Designing a minibinder against a DUF1822 family protein

The surface covered by the binder lay along an exposed strand edge of the target, a DUF1822 family protein from Oscillatoriales. It combined a tryptophan and a leucine with several acidic side chains nearby.

Target sequence: MEMKNMRSLLEKWANLEPQRCRYNSNETIEVLYKNQWHSVSQENPVRDGILIMALLEVGDERNYLYSIEKIPRPEANSDYDSEPQILVGVGMRDAWRSAEGENLASTVVELFLSEYLGCFARDN

Starting design, a 67-residue minibinder: MTEAEQLLALGVPERDARRLQRRFRKFAAMLRALGAKPKLISIILKGEEYLQRVAEDGTTIVRRVEH

In the starting model, the binder's first strand paired with the target's backbone from D94 to E100. Its second helix rested against target L87 and W96 and extended basic side chains toward target E69, E83 and E100.

All structures and all effects of sequence changes were inferred by computational prediction, and none was measured. At each step a script placed mutations in the best binder so far, called the template, and the variant was compared with that template.

Step 1. S42E and R53M changed two binder strands. S42, in the first, shared backbone hydrogen bonds with target W96 and S98 and lay against R97, while R53, in the second, only grazed target N124. The variant was predicted to behave as a severely compromised binder, and the template stayed. It could not be placed reliably on the target, so its contacts offered no explanation, and neither mutation could be singled out.

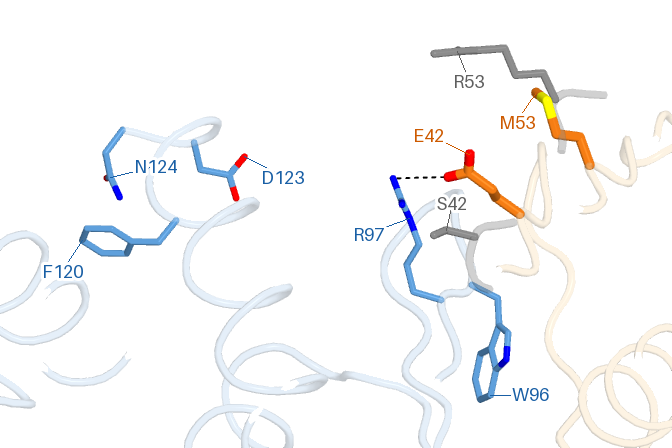
S42E and R53M near target W96, R97, F120, D123 and N124, with old side chains in gray, new ones in orange and target residues in blue. In every panel, a dashed line is a polar contact in that particular model; some don't hold up in repeat predictions, and the text doesn't count them.

Step 2. R19G, L45V and R63Q came next. R19, on the second helix, formed salt bridges with target E83 and E100. L45, on the first strand, touched target E100, and R63, on the third, paired with target D123. In this binder, the mutations reduced predicted binding, and they were dropped. V45 still touched target E100, but G19 and Q63 made no lasting contact. Removing positive charges that faced acidic partners was a likely cost, and glycine also tends to destabilize a helix.

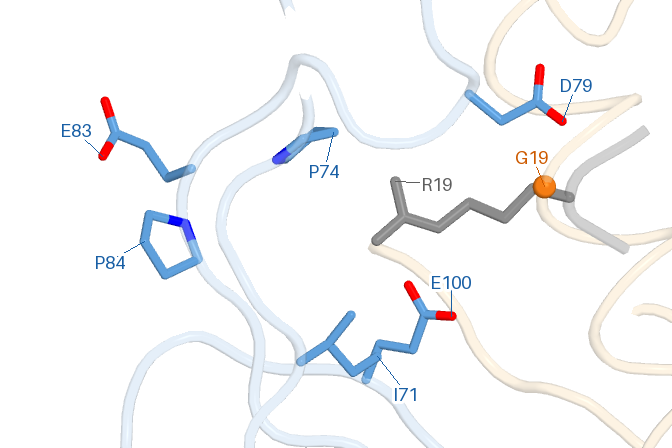
R19G with target D79, E83, P84 and E100.

Step 3. F27W enlarged a residue on the second helix that lay against target L87, W96 and S98, and I43Q replaced a first-strand residue that just brushed target S98. Of the two designs, the better predicted binder was the template, by a wide margin. No dependable complex emerged for the variant. Tryptophan may have been too bulky for the space, or glutamine may have supported the strand less well than isoleucine, but both ideas remained conjecture.

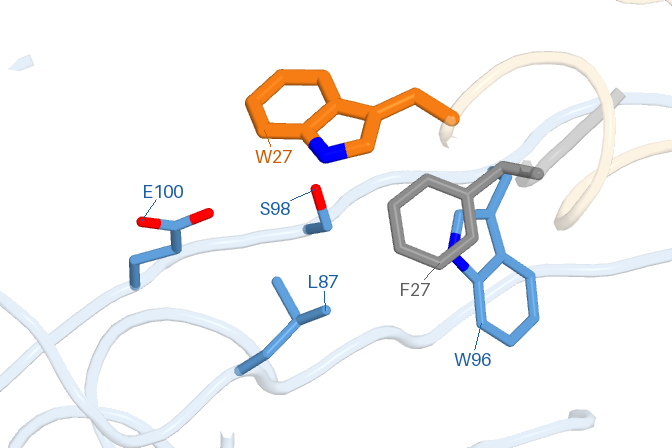
F27W, with the variant laid onto the earlier design's pose, beside target L87, W96, S98 and E100.

Step 4. S42F, K46R and H67R altered the paired strand and two loop positions. S42 bonded to the backbone of target W96 and S98 and touched R97, K46 had no regular partner, and H67 touched target M1. Carrying these mutations, the binder was expected to attach with about equal firmness, so the template was retained. F42 kept the serine's contacts and also reached target F120, while neither new arginine engaged the target. Binder R23 lost contact with target L87, and binder L40 with target A95. Gains and losses may have cancelled.

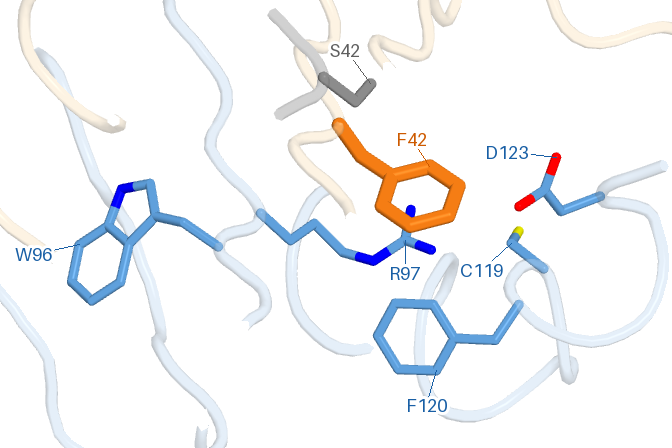
S42F with target W96, R97, C119, F120 and D123.

Step 5. R23E, L40Y and R63I were tried together. R23, on the second helix, touched target L87 and formed a salt bridge with E100. L40, on the first strand, bonded to the backbone of target D94 and W96 and lay against A95, and R63 paired with target D123. The calculations indicated that the combination strongly disfavored complex formation, and it was discarded. The variant's position on the target was too uncertain to interpret. Putting a negative charge opposite target E100 was one plausible cause, though the other mutations could have contributed.

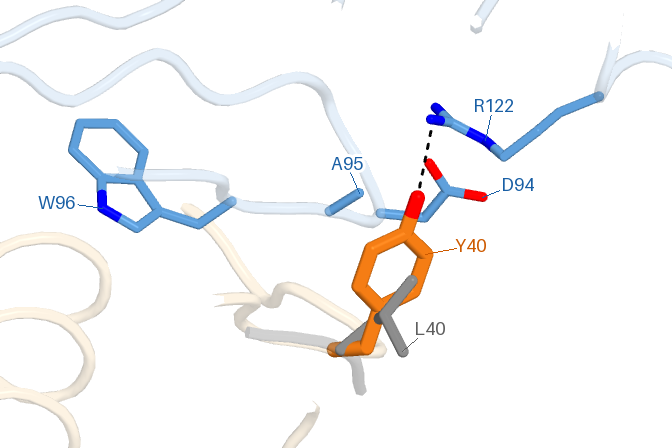
L40Y with target D94, A95, W96 and R122.

Step 6. F27E was combined with S42F. F27 had rested against target L87, W96 and S98, and S42 had paired with target W96 and S98 while touching R97. The variant showed better predicted binding and became the template. E27 still touched target W96 and now hydrogen-bonded to S98. F42 preserved the strand pairing and lay against target R97 and R122. Elsewhere, binder P38 met target D94, while the salt bridges from binder R19 to target E83 and from binder K39 to target D94 disappeared. Glutamate probably suited this spot because its carbon stem could rest on the tryptophan while its tip met the serine, and phenylalanine offered the arginines a broad face. Neither mutation was tested alone, so the credit was shared.

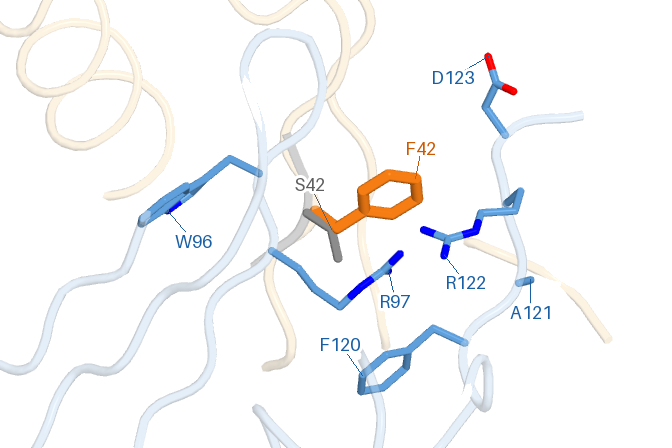
S42F with target W96, R97, F120, R122 and D123.

Step 7. R15Y and E27T both fell on the second helix. R15 had no persistent contact in this template, whereas E27 touched target W96 and hydrogen-bonded to S98. The variant behaved in the model as a much weaker binder and was set aside. Y15 only skimmed target S78, and T27 kept the tryptophan contact without the hydrogen bond. Threonine was probably too short to bond with the serine, and its branched side chain is also less suited to a helix.

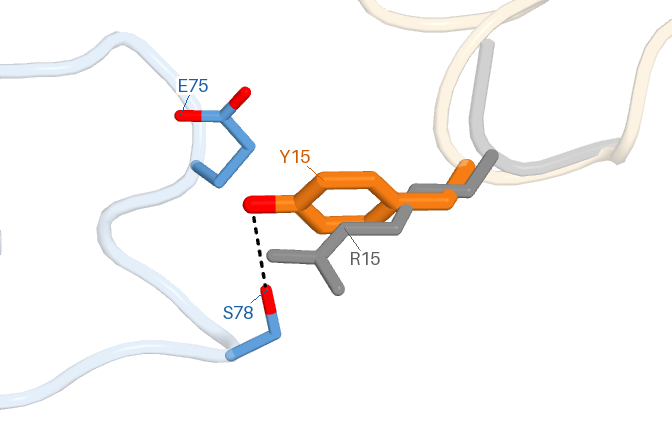
R15Y with target E75 and S78.

Step 8. K26R and R53I changed two basic residues. K26, on the second helix, formed a salt bridge with target E69, and R53 by now formed one with target D123. Together the mutations sharply reduced predicted binding, leaving the template in place. R26 kept its salt bridge, but I53 had no partner. The binder shifted, and its I44 lost contact with target F120. Losing the charge at position 53 may have mattered, although the shift made the cause hard to assign.

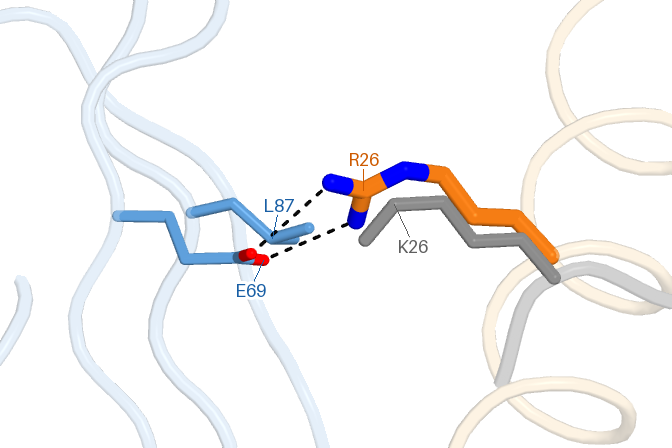
K26R with target E69 and L87.

Step 9. A36D and K39P lay in the loop leading into the first strand. A36 had no stable contact at this stage, and K39 shared a backbone hydrogen bond with target D94. Between template and variant, the better predicted binder was the variant, and both mutations were carried forward. D36 stayed clear of the target, and P39 rested against target D94 without the hydrogen bond. Binder P38 lost its contact with that residue, and binder R53 lost its salt bridge to target D123, so that bridge was apparently dispensable. The contacts did not explain the gain. Proline may have stiffened the loop in a shape suited to strand pairing.

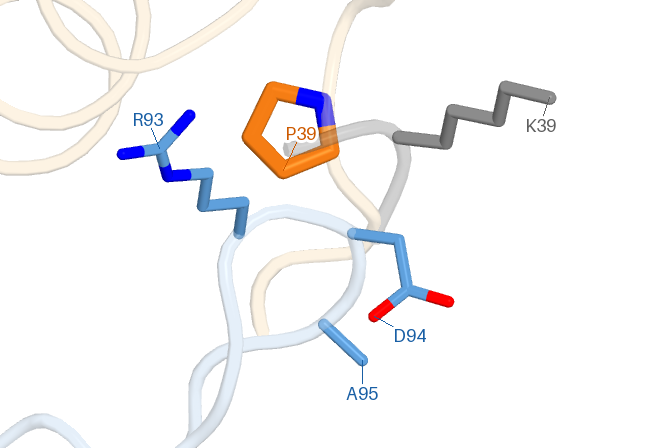
K39P with target R93, D94 and A95.

Step 10. R23H, L31V and I41V each shortened a side chain. R23 hydrogen-bonded to target S98 and formed a salt bridge with E100. L31, further along the helix, lay against target W96, which I41 on the first strand only grazed. With these mutations, the binder was expected to attach far less firmly, and they were not kept. H23 made just a hydrogen bond to target E100, V31 touched target D94 and W96, and V41 remained marginal. The binder moved, and its I44 gained a backbone bond to target E100 but left R97 and F120. Histidine, shorter and mostly uncharged, was probably a poor substitute for an arginine serving two partners.

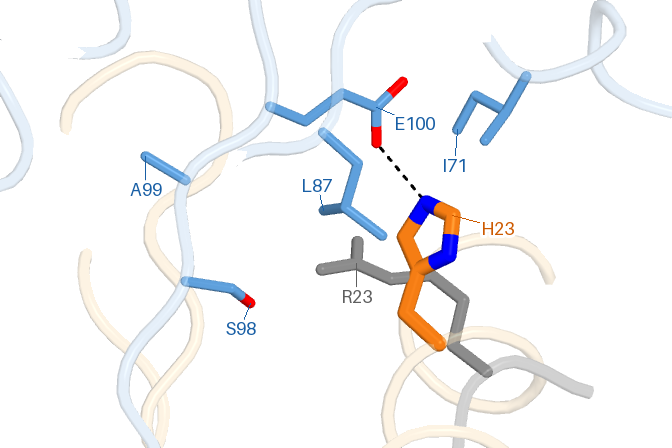
R23H with target L87, S98, A99 and E100.

Step 11. R15S and E49M replaced two charged residues. In this template R15 formed a salt bridge with target E75, and E49, on the second strand, formed one with target R97. The calculations indicated that the pair disfavored complex formation, so the template stood. S15 was only just within reach of target D79, and M49 settled against target S114. Binder I44 traded target R97 and F120 for E110. The new contacts seemingly did not repay the loss of the charge pairs.

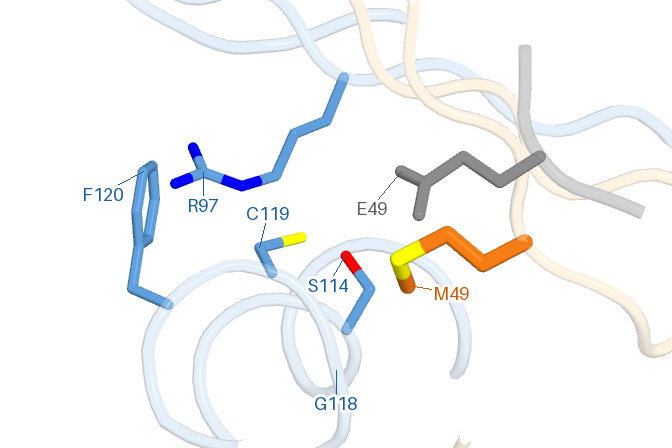
E49M with target R97, S114, C119 and F120.

Step 12. D36A, which restored the original alanine, came with P38E and L45F. The loop residues D36 and P38 had no consistent contacts, and L45 lay against target E100. This variant showed stronger computed binding and took over as the template. A36 and E38 only brushed the target around D94, and F45 kept the contact with target E100. The binder settled into a new position, where its L31 reached target A95 and its I44 reached target E110 and L111, although I44 left target F120 and binder P39 left target D94. The gain may have come from this reseating of existing hydrophobic side chains, but no single mutation could be credited.

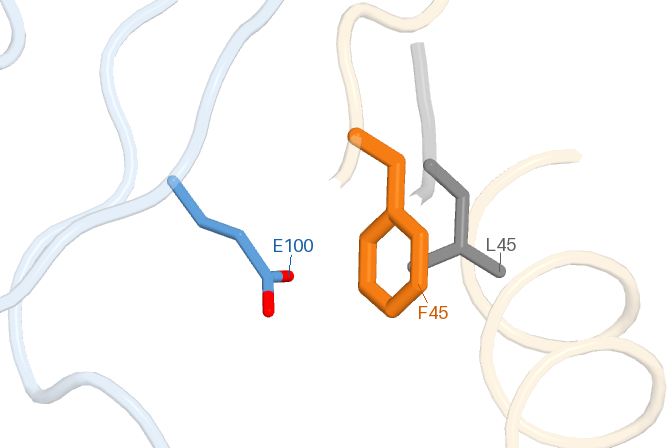
L45F with target E100.

Step 13. E27A was paired with H67R. E27 touched target W96 and hydrogen-bonded to S98, and the terminal H67 now touched and hydrogen-bonded to target E115. The variant was modelled as a far poorer binder and was dropped. A27 retained only the tryptophan contact, and R67 had no partner. The binder shifted, taking its I44 from target R97, E110 and L111 to F120. As in step 7, losing the bond to target S98 accompanied a large decline, suggesting that a small residue could not do the glutamate's job. H67R had been part of a neutral step earlier, but here it removed a hydrogen bond and may have added to the cost.

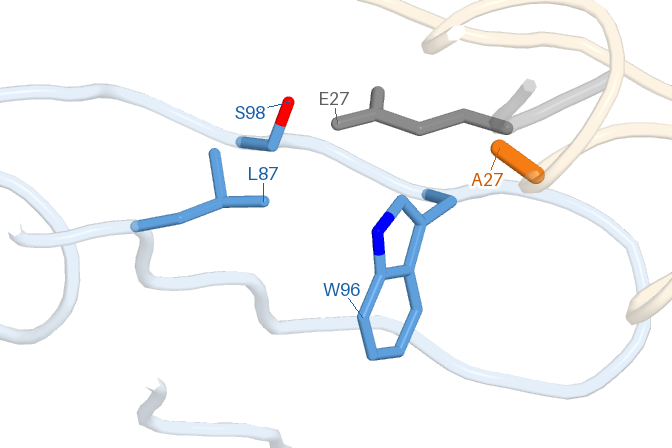
E27A with target L87, W96 and S98.

Step 14. L31F, I41H and F42L surrounded the middle of the site. L31 lay against target R93, D94, A95 and W96, and I41 skimmed target W96. F42 bonded to the backbone of target W96 and S98 and touched R97. In this binder, the three mutations greatly reduced predicted binding, and the template was unchanged. The variant yielded no trustworthy arrangement of the two chains. A ring may have crowded the space that L31 filled, but the changes on the strand were equally possible causes.

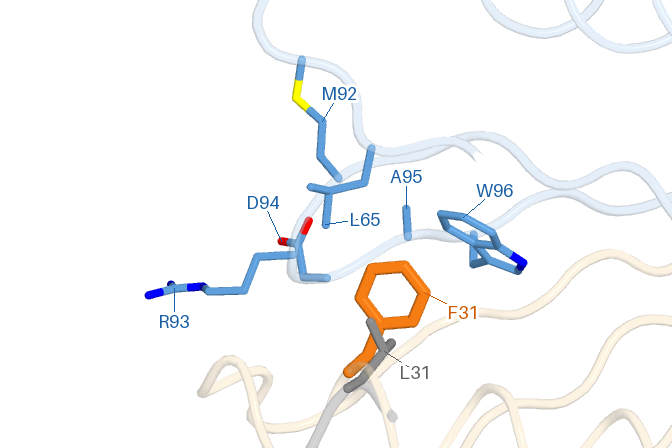
L31F with target M92, R93, D94, A95 and W96.

Step 15. K37M, I43V and V65L changed residues with little direct role in the interface. K37 and V65, both in loops, had no regular target partners, and I43 only brushed target S98. Of the two designs, the template was predicted to bind better, and it was kept. M37 grazed target D94, V43 remained at the fringe of target S98, and L65 stayed clear, while binder R15 came to rest against target E75. These contacts did not account for the decline.

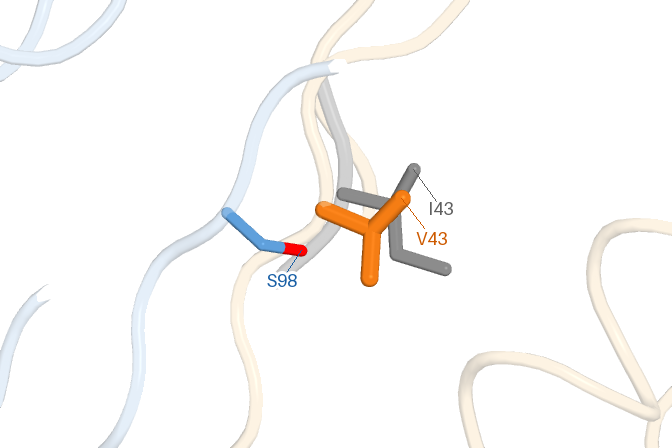
I43V with target S98.

Step 16. R19F, E48S and E49V changed the second helix and second strand. R19 formed salt bridges with target E83 and E100, and E48 had no fixed partner. E49 paired with target R97, though it also sat near the like charge of target E115. Carrying these mutations, the binder was expected to hold on much less firmly, and the template stayed. F19 only skimmed target Q85, and S48 and V49 made no lasting contacts. Binder I44 lost target R97, and binder H67 lost its hydrogen bond to target E115. As in steps 2 and 11, the loss of complementary charges was the likely reason.

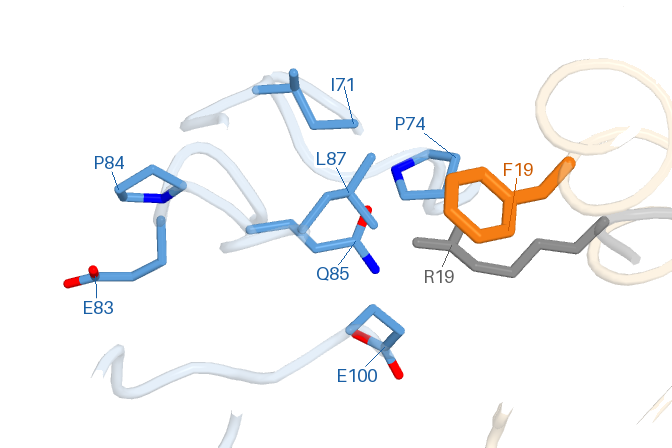
R19F with target E83, P84, Q85, L87 and E100.

The best design overall was the template from step 12. It differed from the start by F27E, P38E, K39P, S42F and L45F, and it was predicted to bind far better, with a confidently modelled interface.

Final design: MTEAEQLLALGVPERDARRLQRRFRKEAAMLRALGAKEPLIFIIFKGEEYLQRVAEDGTTIVRRVEH

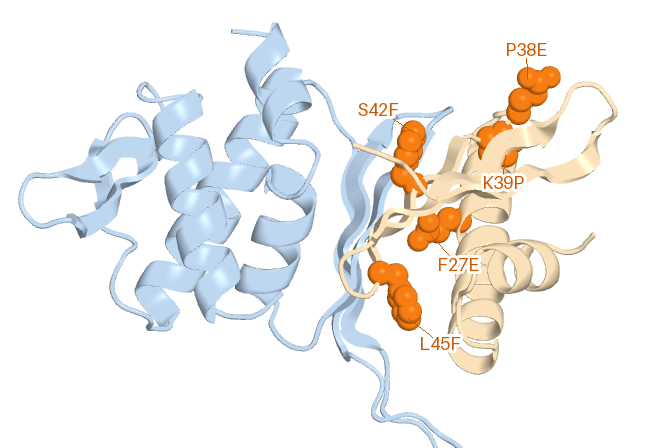
The whole final complex, with the target in pale blue, the binder in pale orange and the side chains that differ from the start as orange spheres.

For this target, the predictions favored a binder strand paired with the edge from D94 to S98. Binder L40, F42 and I44 carried that pairing with hydrophobic side chains: leucine against target A95, an aromatic ring against R97, and isoleucine reaching A99, E110 and L111. The best design also had proline just before the strand and phenylalanine at position 45, against target E100.

On the helix, the predictions favored medium-sized hydrophobic residues, M30 and L31, over target W96, and a glutamate at position 27 that could also hydrogen-bond to target S98. Long, positive side chains suited the acidic rim, with binder R19 and R23 facing target E100, R19 also reaching E83, K26 facing E69, and R15 facing the loop around D81. Binder E49 supplied a negative partner for target R97, and binder H67 a hydrogen bond to target E115.

The changes to avoid, as far as the predictions went, were removing or reversing the charges at binder positions 15, 19, 23 and 49, putting a small residue or tryptophan at 27, and resizing L31. Because every step combined mutations, these preferences were inferences from groups of changes, with the best support at positions where different replacements gave the same answer.